The target is a lipocalin-like domain-containing protein from Flavobacteriaceae, possibly one domain of the full protein. Its binding site combines strand and loop residues, and the binder is a helical miniprotein of 74 residues.

Target sequence: MKIHKLSVILLFAASLLCMQCDDDDDQPSMVCDFTTIIDNELYQNAQSAFYSLVSAQIDEDCLNIKISSSGCSGETWVLELVDSGGVLDSDPPQRNLKFVLTNNEACLAIFEQERSFDLTSLQVEDTNEVILNVEDFPEPITYSY

Starting binder: NDEERKRELHFAIMMFAKQMVHMAEKSGNPEKARQANAGYDELLDALDAFDGSADEFEAMVDEFAERFQAIIAQ

The two are predicted to dock like this:
């Protein structure tokens, strides 16, 4: 009787330990450089410095962008990806975004900079994809998840 | 070659001029903004009218760049 109860307790404890072996390293981590900002006021009112889009592509959960602009190094540029906060009721749903460049460099030289932005906050409940209408992009880009 | 060099300079001065206008407009100084926009319009006219060597083009670009930088620094 005592030995059987102890054996059941030990087996149950071992099961609990296995069920608690949730590896936090397996959780999606932000491998992108920056988060995406969801802010309607910023979307409506921010004034961006001029830039030229060199390339943009989605890799897993990151939007990778390369831009060019005038500057002294480009190292002091701040680039933000801003979502309007609105989700258009379509299939797939759509979001409106823009990039905002802060550039305080005043040299006659052209630099390119690469940045990546985490898109996971843009996912729409009960969907597998969202269409991203990014201002000044030649075409919408689809984020699949 | 001369044409490729002119295209690169043209791209650079256009990007730079747009940045200088942007900085002037953000400065909160209406006179800077006016001067930068006037300089931008003059640059467009000069680019449109230009007929010369890449060395002459670079000299013109450098003169406009110095003018924009002086506007910002005032």
């Amino acid at each position: 009787m005592k030995i059987h109860k102890l054996s059941v307790i030990l087996l149950f404890a071992a099961s609990l330990l296995c069920m608690q072996c949730d590896d936090d390293d397996d959780q999606p981590s932000m491998v992108c450089d920056f988060t995406t900002i969801i802010d309607n006021e910023l979307y409506q009112n921010a004034q961006s410095a001029f830039y030229s889009l060199v390339s943009a592509q989605i890799d897993e959960d990151c939007l990778n962008i390369k831009i060019s602009s005038s500057g002294c190094s480009g190292e002091t540029w701040v680039l933000e990806l801003v979502d309007s906060g609105g989700v258009l009721d379509s299939d797939p749903p759509q979001r409106n975004l823009k990039f905002v460049l802060t550039n305080n460099e005043a040299c006659l030289a052209i630099f390119e900079q690469e940045r990546s932005f985490d898109l996971t906050s843009l996912q729409v409940e009960d969907t597998n994809e969202v269409i991203l209408n990014v201002e000044d992009f030649p075409e919408p880009i689809t984020y699949s998840y | 070659n001369d044409e490729e060099r002119k295209r690169e300079l043209h791209f650079a001065i256009m990007m730079f001029a747009k940045q200088m206008v942007h900085m002037a407009e953000k400065s909160g100084n209406p006179e800077k903004a006016r001067q930068a926009n006037a300089g931008y319009d003059e640059l467009l006219d000069a680019l449109d009218a230009f007929d010369g060597s890449a060395d002459e083009f670079e000299a013109m670009v450098d003169e406009f760049a110095e003018r924009f930088q002086a506007i910002i620094a005032q």

The site includes the target's Q47 to S52, S68 to S70 and T102 to I110. The binder meets it mainly through helix 1, with further contacts from helix 3. All structures and binding changes here are computational predictions, not observations.

## Trial 1: A12->M + A36->V

With A12->M + A36->V, predicted affinity rises over the starting design. In helix 1, alanine 12 touches the target's I110, while methionine also reaches L108. Position 36, in helix 2, has no lasting target contact either way. Wider hydrophobic coverage is a plausible cause, though neither change is tested alone. Both enter the running best.

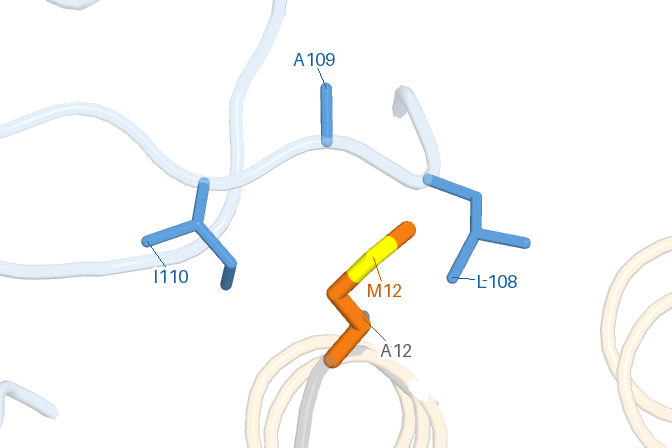
A12->M beside the target's L108, A109 and I110, with the old side chain gray, the new one orange and target residues blue. Only one of the repeated predictions is pictured each time, with dashes for its possible hydrogen bonds; a bond that most other predictions lack is treated as absent in the text.

## Trial 2: K18->Q + H22->N

K18->Q + H22->N comes out behind in the prediction and is dropped. Glutamine 18 still lies against the target's F50. Asparagine 22 keeps A49 but loses histidine's contact with S48, including a backbone hydrogen bond. Either that loss or a polar amide beside the F50 ring could be responsible.

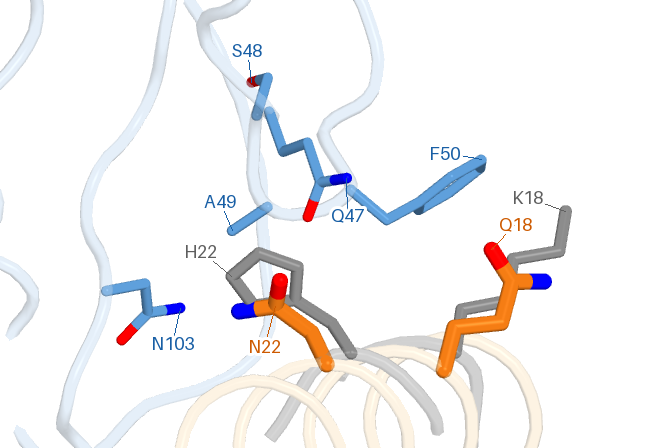
K18->Q + H22->N near the target's Q47, S48, A49 and F50.

## Trial 3: F11->S + K18->M

The pair F11->S + K18->M ranks worse and is discarded. Serine 11 gives up phenylalanine's contact with the target's I110, while methionine 18 stays on F50. The binder's Q19 also loses its hydrogen bond to the target's E105 backbone. The cost cannot be assigned to one change.

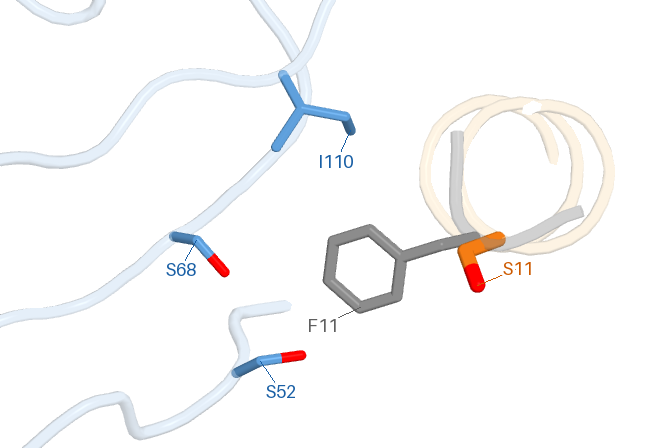
F11->S near the target's S52, S68 and I110.

## Trial 4: Q19->R + V61->A

Under Q19->R + V61->A, predicted affinity falls sharply, and no reliable binding pose emerges. Glutamine 19 hydrogen-bonds to the backbone of the target's N103 and E105, whereas valine 61, in helix 3, only grazes L108. A long, charged arginine may not fit glutamine's place, although it is not tested alone. Neither change is kept.

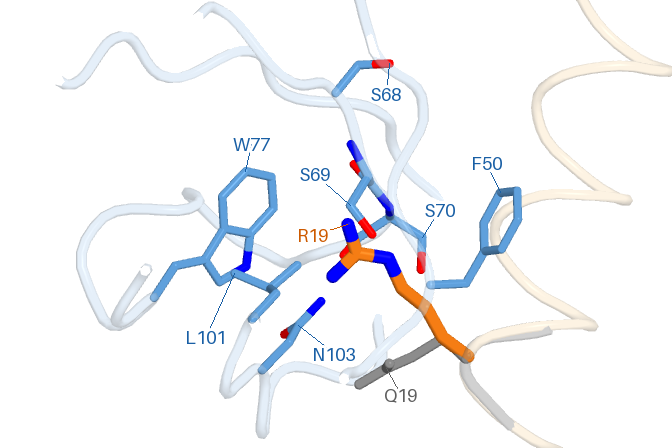
Q19->R, laid onto the earlier design's pose, near the target's F50, S69, S70 and N103.

## Trial 5: Q69->S

Q69->S ranks far worse and is rejected, with the binder's placement now uncertain. From helix 3, the binder's glutamine hydrogen-bonds to the backbone of the target's A106. Serine is also polar but probably too short to reach.

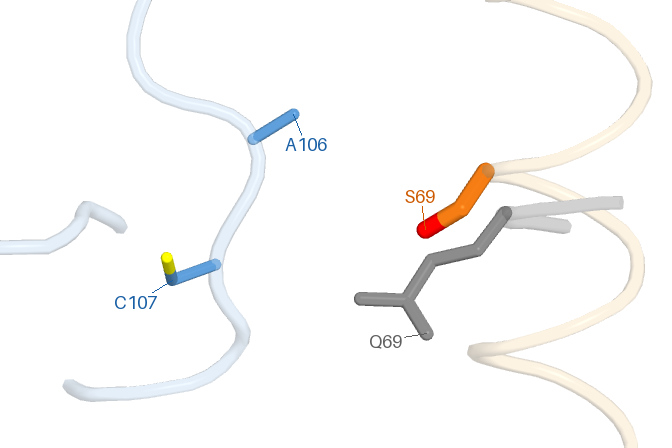
Q69->S beside the target's A106 and C107.

## Trial 6: F16->W + H22->S

Predicted affinity decreases steeply with F16->W + H22->S, which yields no dependable pose and is set aside. Phenylalanine 16 rests on the target's A106, C107 and L108, and histidine 22 on S48 and A49. Tryptophan may crowd the first patch, or serine may leave the second uncovered.

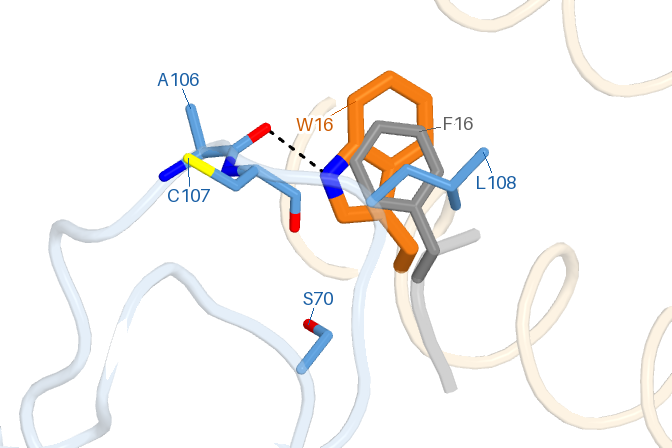
F16->W against the target's S70, A106, C107 and L108.

## Trial 7: K18->F + Q19->N

K18->F + Q19->N comes out ahead in the prediction. Phenylalanine replaces charged lysine against the target's F50. Asparagine 19 trades glutamine's bonds to N103 and E105 for hydrogen bonds to the F50 backbone and the target's S69 and S70. The binder's H22 also gains a bond to the target's A49 backbone. Both the nonpolar contact and the new polar network may help, and both changes are carried forward.

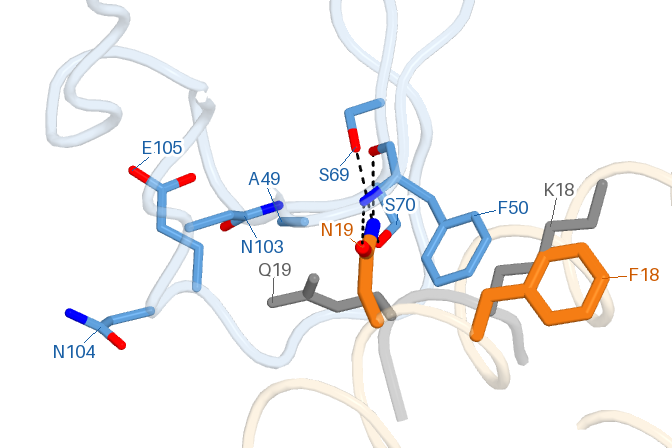
K18->F + Q19->N among the target's F50, S69, S70, N103 and E105.

## Trial 8: K26->N

K26->N leaves predicted affinity essentially unchanged. Lysine 26, in helix 1, only brushes the target's Q47 and T102, and asparagine makes no regular contact. This peripheral position seems to contribute little, and the running best keeps lysine.

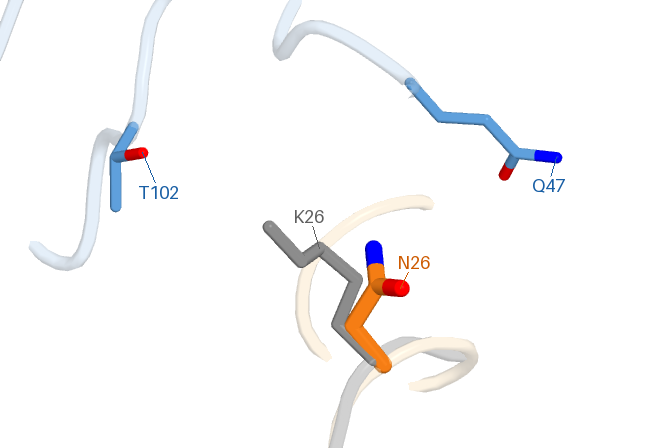
K26->N near the target's Q47 and T102.

## Trial 9: N19->V + Q69->N

The variant N19->V + Q69->N lands far behind in the prediction, lacks a trustworthy pose and is abandoned. Valine's side chain cannot supply asparagine's hydrogen bonds to the target's F50, S69 and S70. Shortening the binder's Q69 may also put the target's A106 out of reach, as suspected for serine. Either could explain the drop.

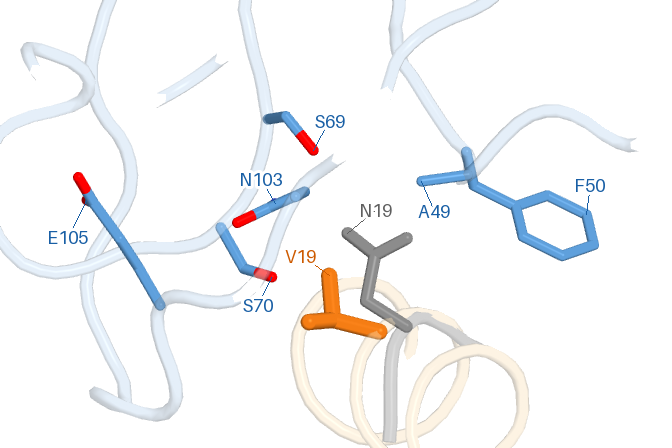
N19->V, laid onto the earlier design's pose, near the target's F50, S69 and S70.

## Trial 10: F16->V

With F16->V alone, predicted affinity falls greatly. Valine retains the target's S70 and L108 but loses A106 and C107. Hydrophobic character is apparently not enough without the size and shape to cover this loop, so phenylalanine stays.

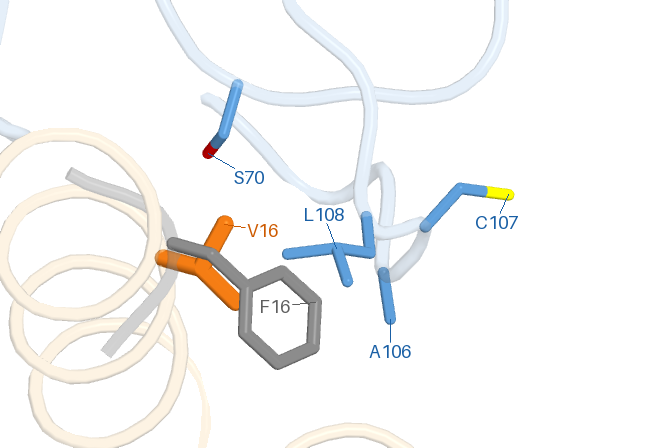
F16->V facing the target's S70, A106, C107 and L108.

## Trial 11: F16->Y

F16->Y ranks worse and is not adopted. Tyrosine keeps all of phenylalanine's contacts and adds a hydrogen bond to the target's A106 backbone, so the contacts do not explain the result. Accommodating and desolvating the hydroxyl may cost more than the bond returns.

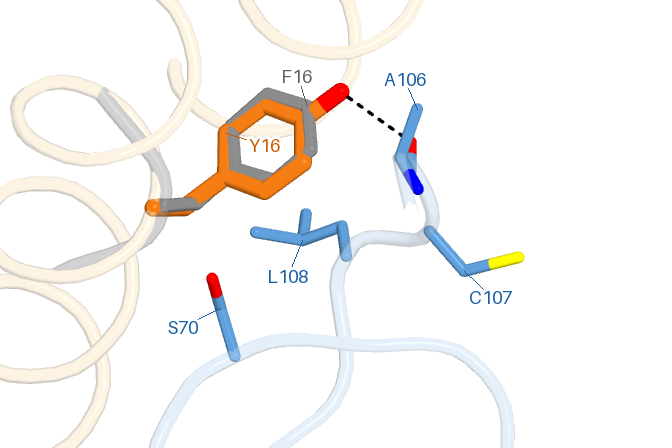
F16->Y alongside the target's S70, A106, C107 and L108.

## Trial 12: F18->L

For F18->L, predicted affinity increases, and leucine joins the running best. Both side chains contact the target's F50, but with leucine present the binder's H22 reaches F50 too. The smaller hydrophobic group may let its neighbor settle closer.

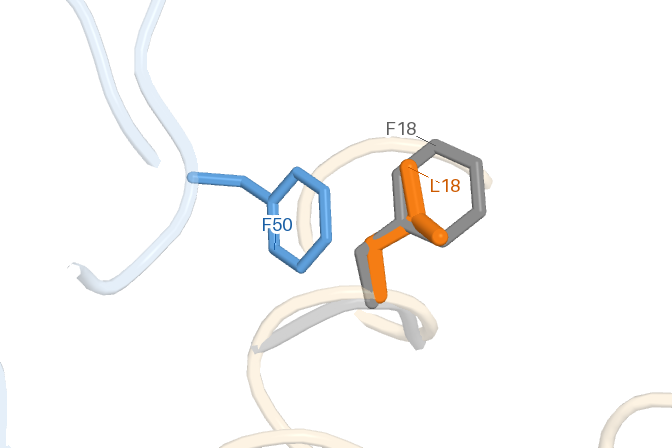
F18->L next to the target's F50.

## Trial 13: F11->M

F11->M ranks about level with the running best, which keeps phenylalanine. Methionine no longer holds contact with the target's I110, so that contact appears dispensable. Its loss alone is therefore an unlikely explanation for trial 3.

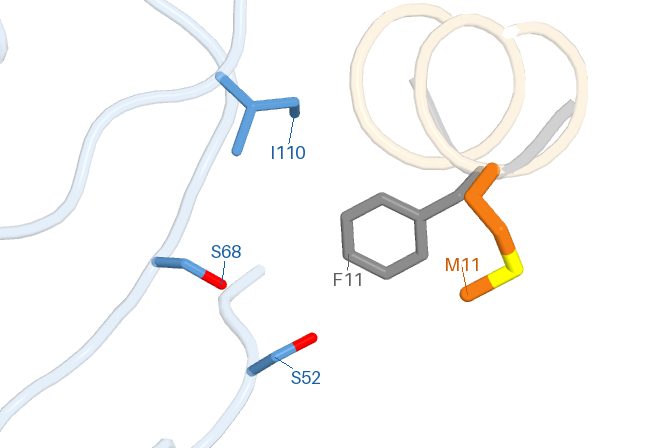
F11->M near the target's S52, S68 and I110.

## Trial 14: H22->N

H22->N makes no clear difference to predicted affinity, and histidine remains. Asparagine touches less of the target's Q47 to F50 loop but hydrogen-bonds to the backbone of S48 in place of A49. The binder's K26 gains a bond to the target's Q47 backbone, perhaps compensating. This casts suspicion on K18->Q in trial 2, though the surrounding residues then differed.

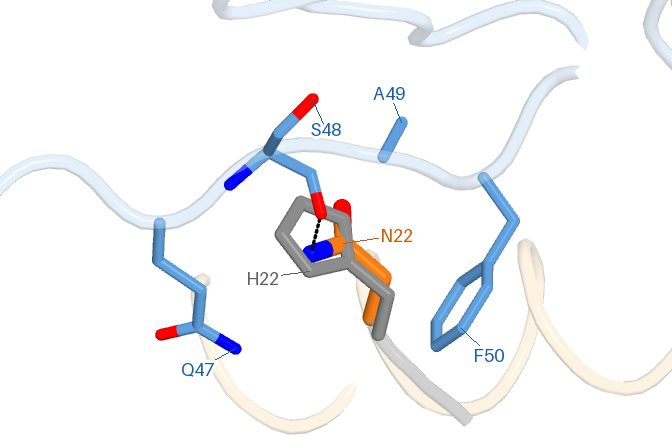
H22->N along the target's Q47, S48, A49 and F50.

## Trial 15: F16->L

Predicted affinity decreases with F16->L, which is not kept. Leucine contacts the target's S70, A106 and L108 but misses C107. The binder's I13 picks up L108, while M12 loses the target's A109 and H22 loses F50. Leucine costs less than valine did, consistent with covering more of phenylalanine's patch.

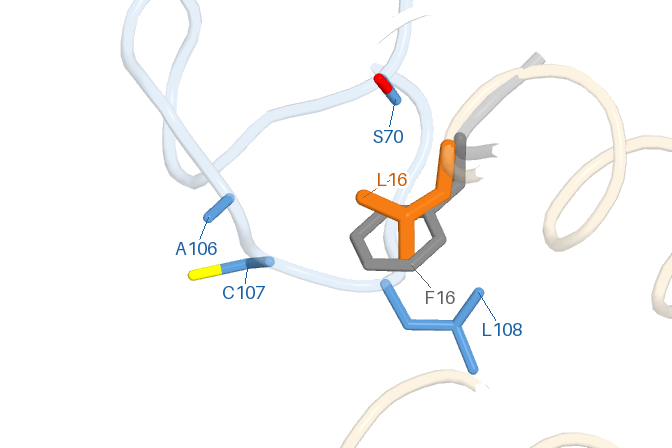
F16->L beside the target's S70, A106, C107 and L108.

## Trial 16: N19->V + H22->Q

N19->V + H22->Q ranks far worse, cannot be placed with confidence and is dropped. Valine again removes the amide that bonds to the target's F50, S69 and S70, and glutamine replaces histidine along the Q47 to F50 loop. Since position 22 tolerates asparagine, valine is the likelier cause, though it is never tested alone.

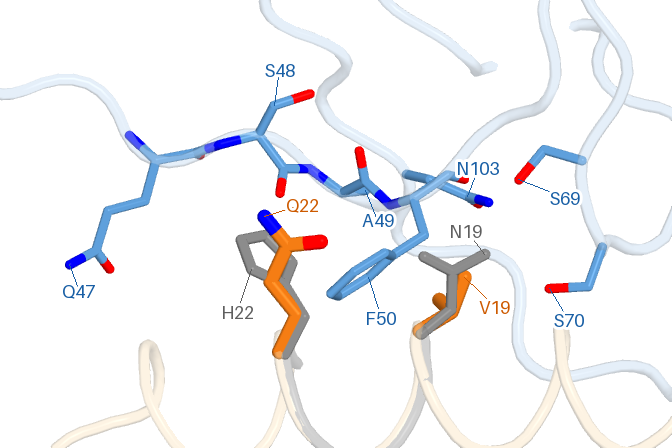
N19->V + H22->Q, laid onto the earlier design's pose, near the target's Q47 to F50, S69 and S70.

## Trial 17: I13->R + M20->K

With I13->R + M20->K, predicted affinity drops steeply and the pose becomes unreliable, so neither is retained. In helix 1, isoleucine 13 skims the target's L108 and methionine 20 lies against A106. Charged groups probably suit these nonpolar neighbors poorly, but their separate effects are unknown.

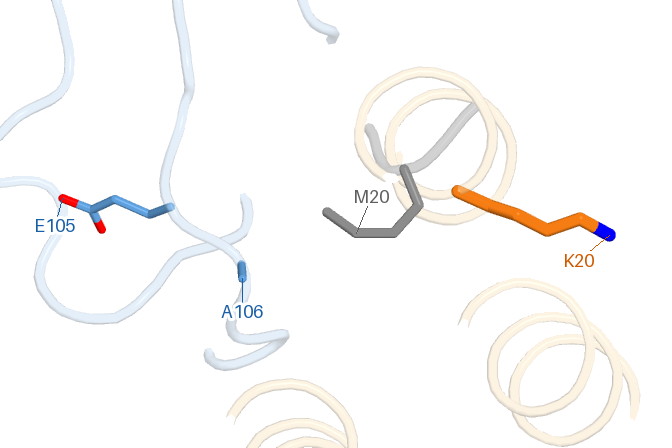
M20->K near the target's E105 and A106.

## The final design

The overall best comes from trial 12 and carries A12->M + K18->L + Q19->N + A36->V. It ranks far better than the start, with a confidently predicted interface.

Final binder: NDEERKRELHFMIMMFALNMVHMAEKSGNPEKARQVNAGYDELLDALDAFDGSADEFEAMVDEFAERFQAIIAQ

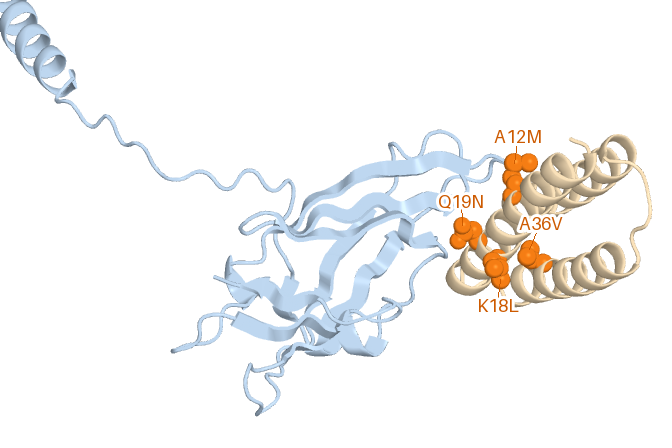
The final complex, with the target pale blue, the binder pale orange and side chains that differ from the start as orange spheres.

The predictions favor a hydrophobic face on helix 1, supported by precisely placed polar groups. Binder position 16 wants phenylalanine over the target's S70 and A106 to L108. Leucine at 18 suits the target's F50, and methionine at 12 spans L108 to I110. Methionine 15, never varied, bridges the target's F50, Y51, S69, S70 and I110.

Among polar residues, the predictions favor asparagine at binder position 19, bonding to the target's F50, S69 and S70, and glutamine at binder position 69, reaching the A106 backbone. Position 22 accepts histidine or asparagine, while 11 tolerates methionine and 26 asparagine.

They argue against smaller side chains or an added hydroxyl at 16, and against shortening the binder's Q69. On the weaker evidence of paired changes, they also disfavor tryptophan at 16, valine or arginine at 19, and positive charges at 13 and 20.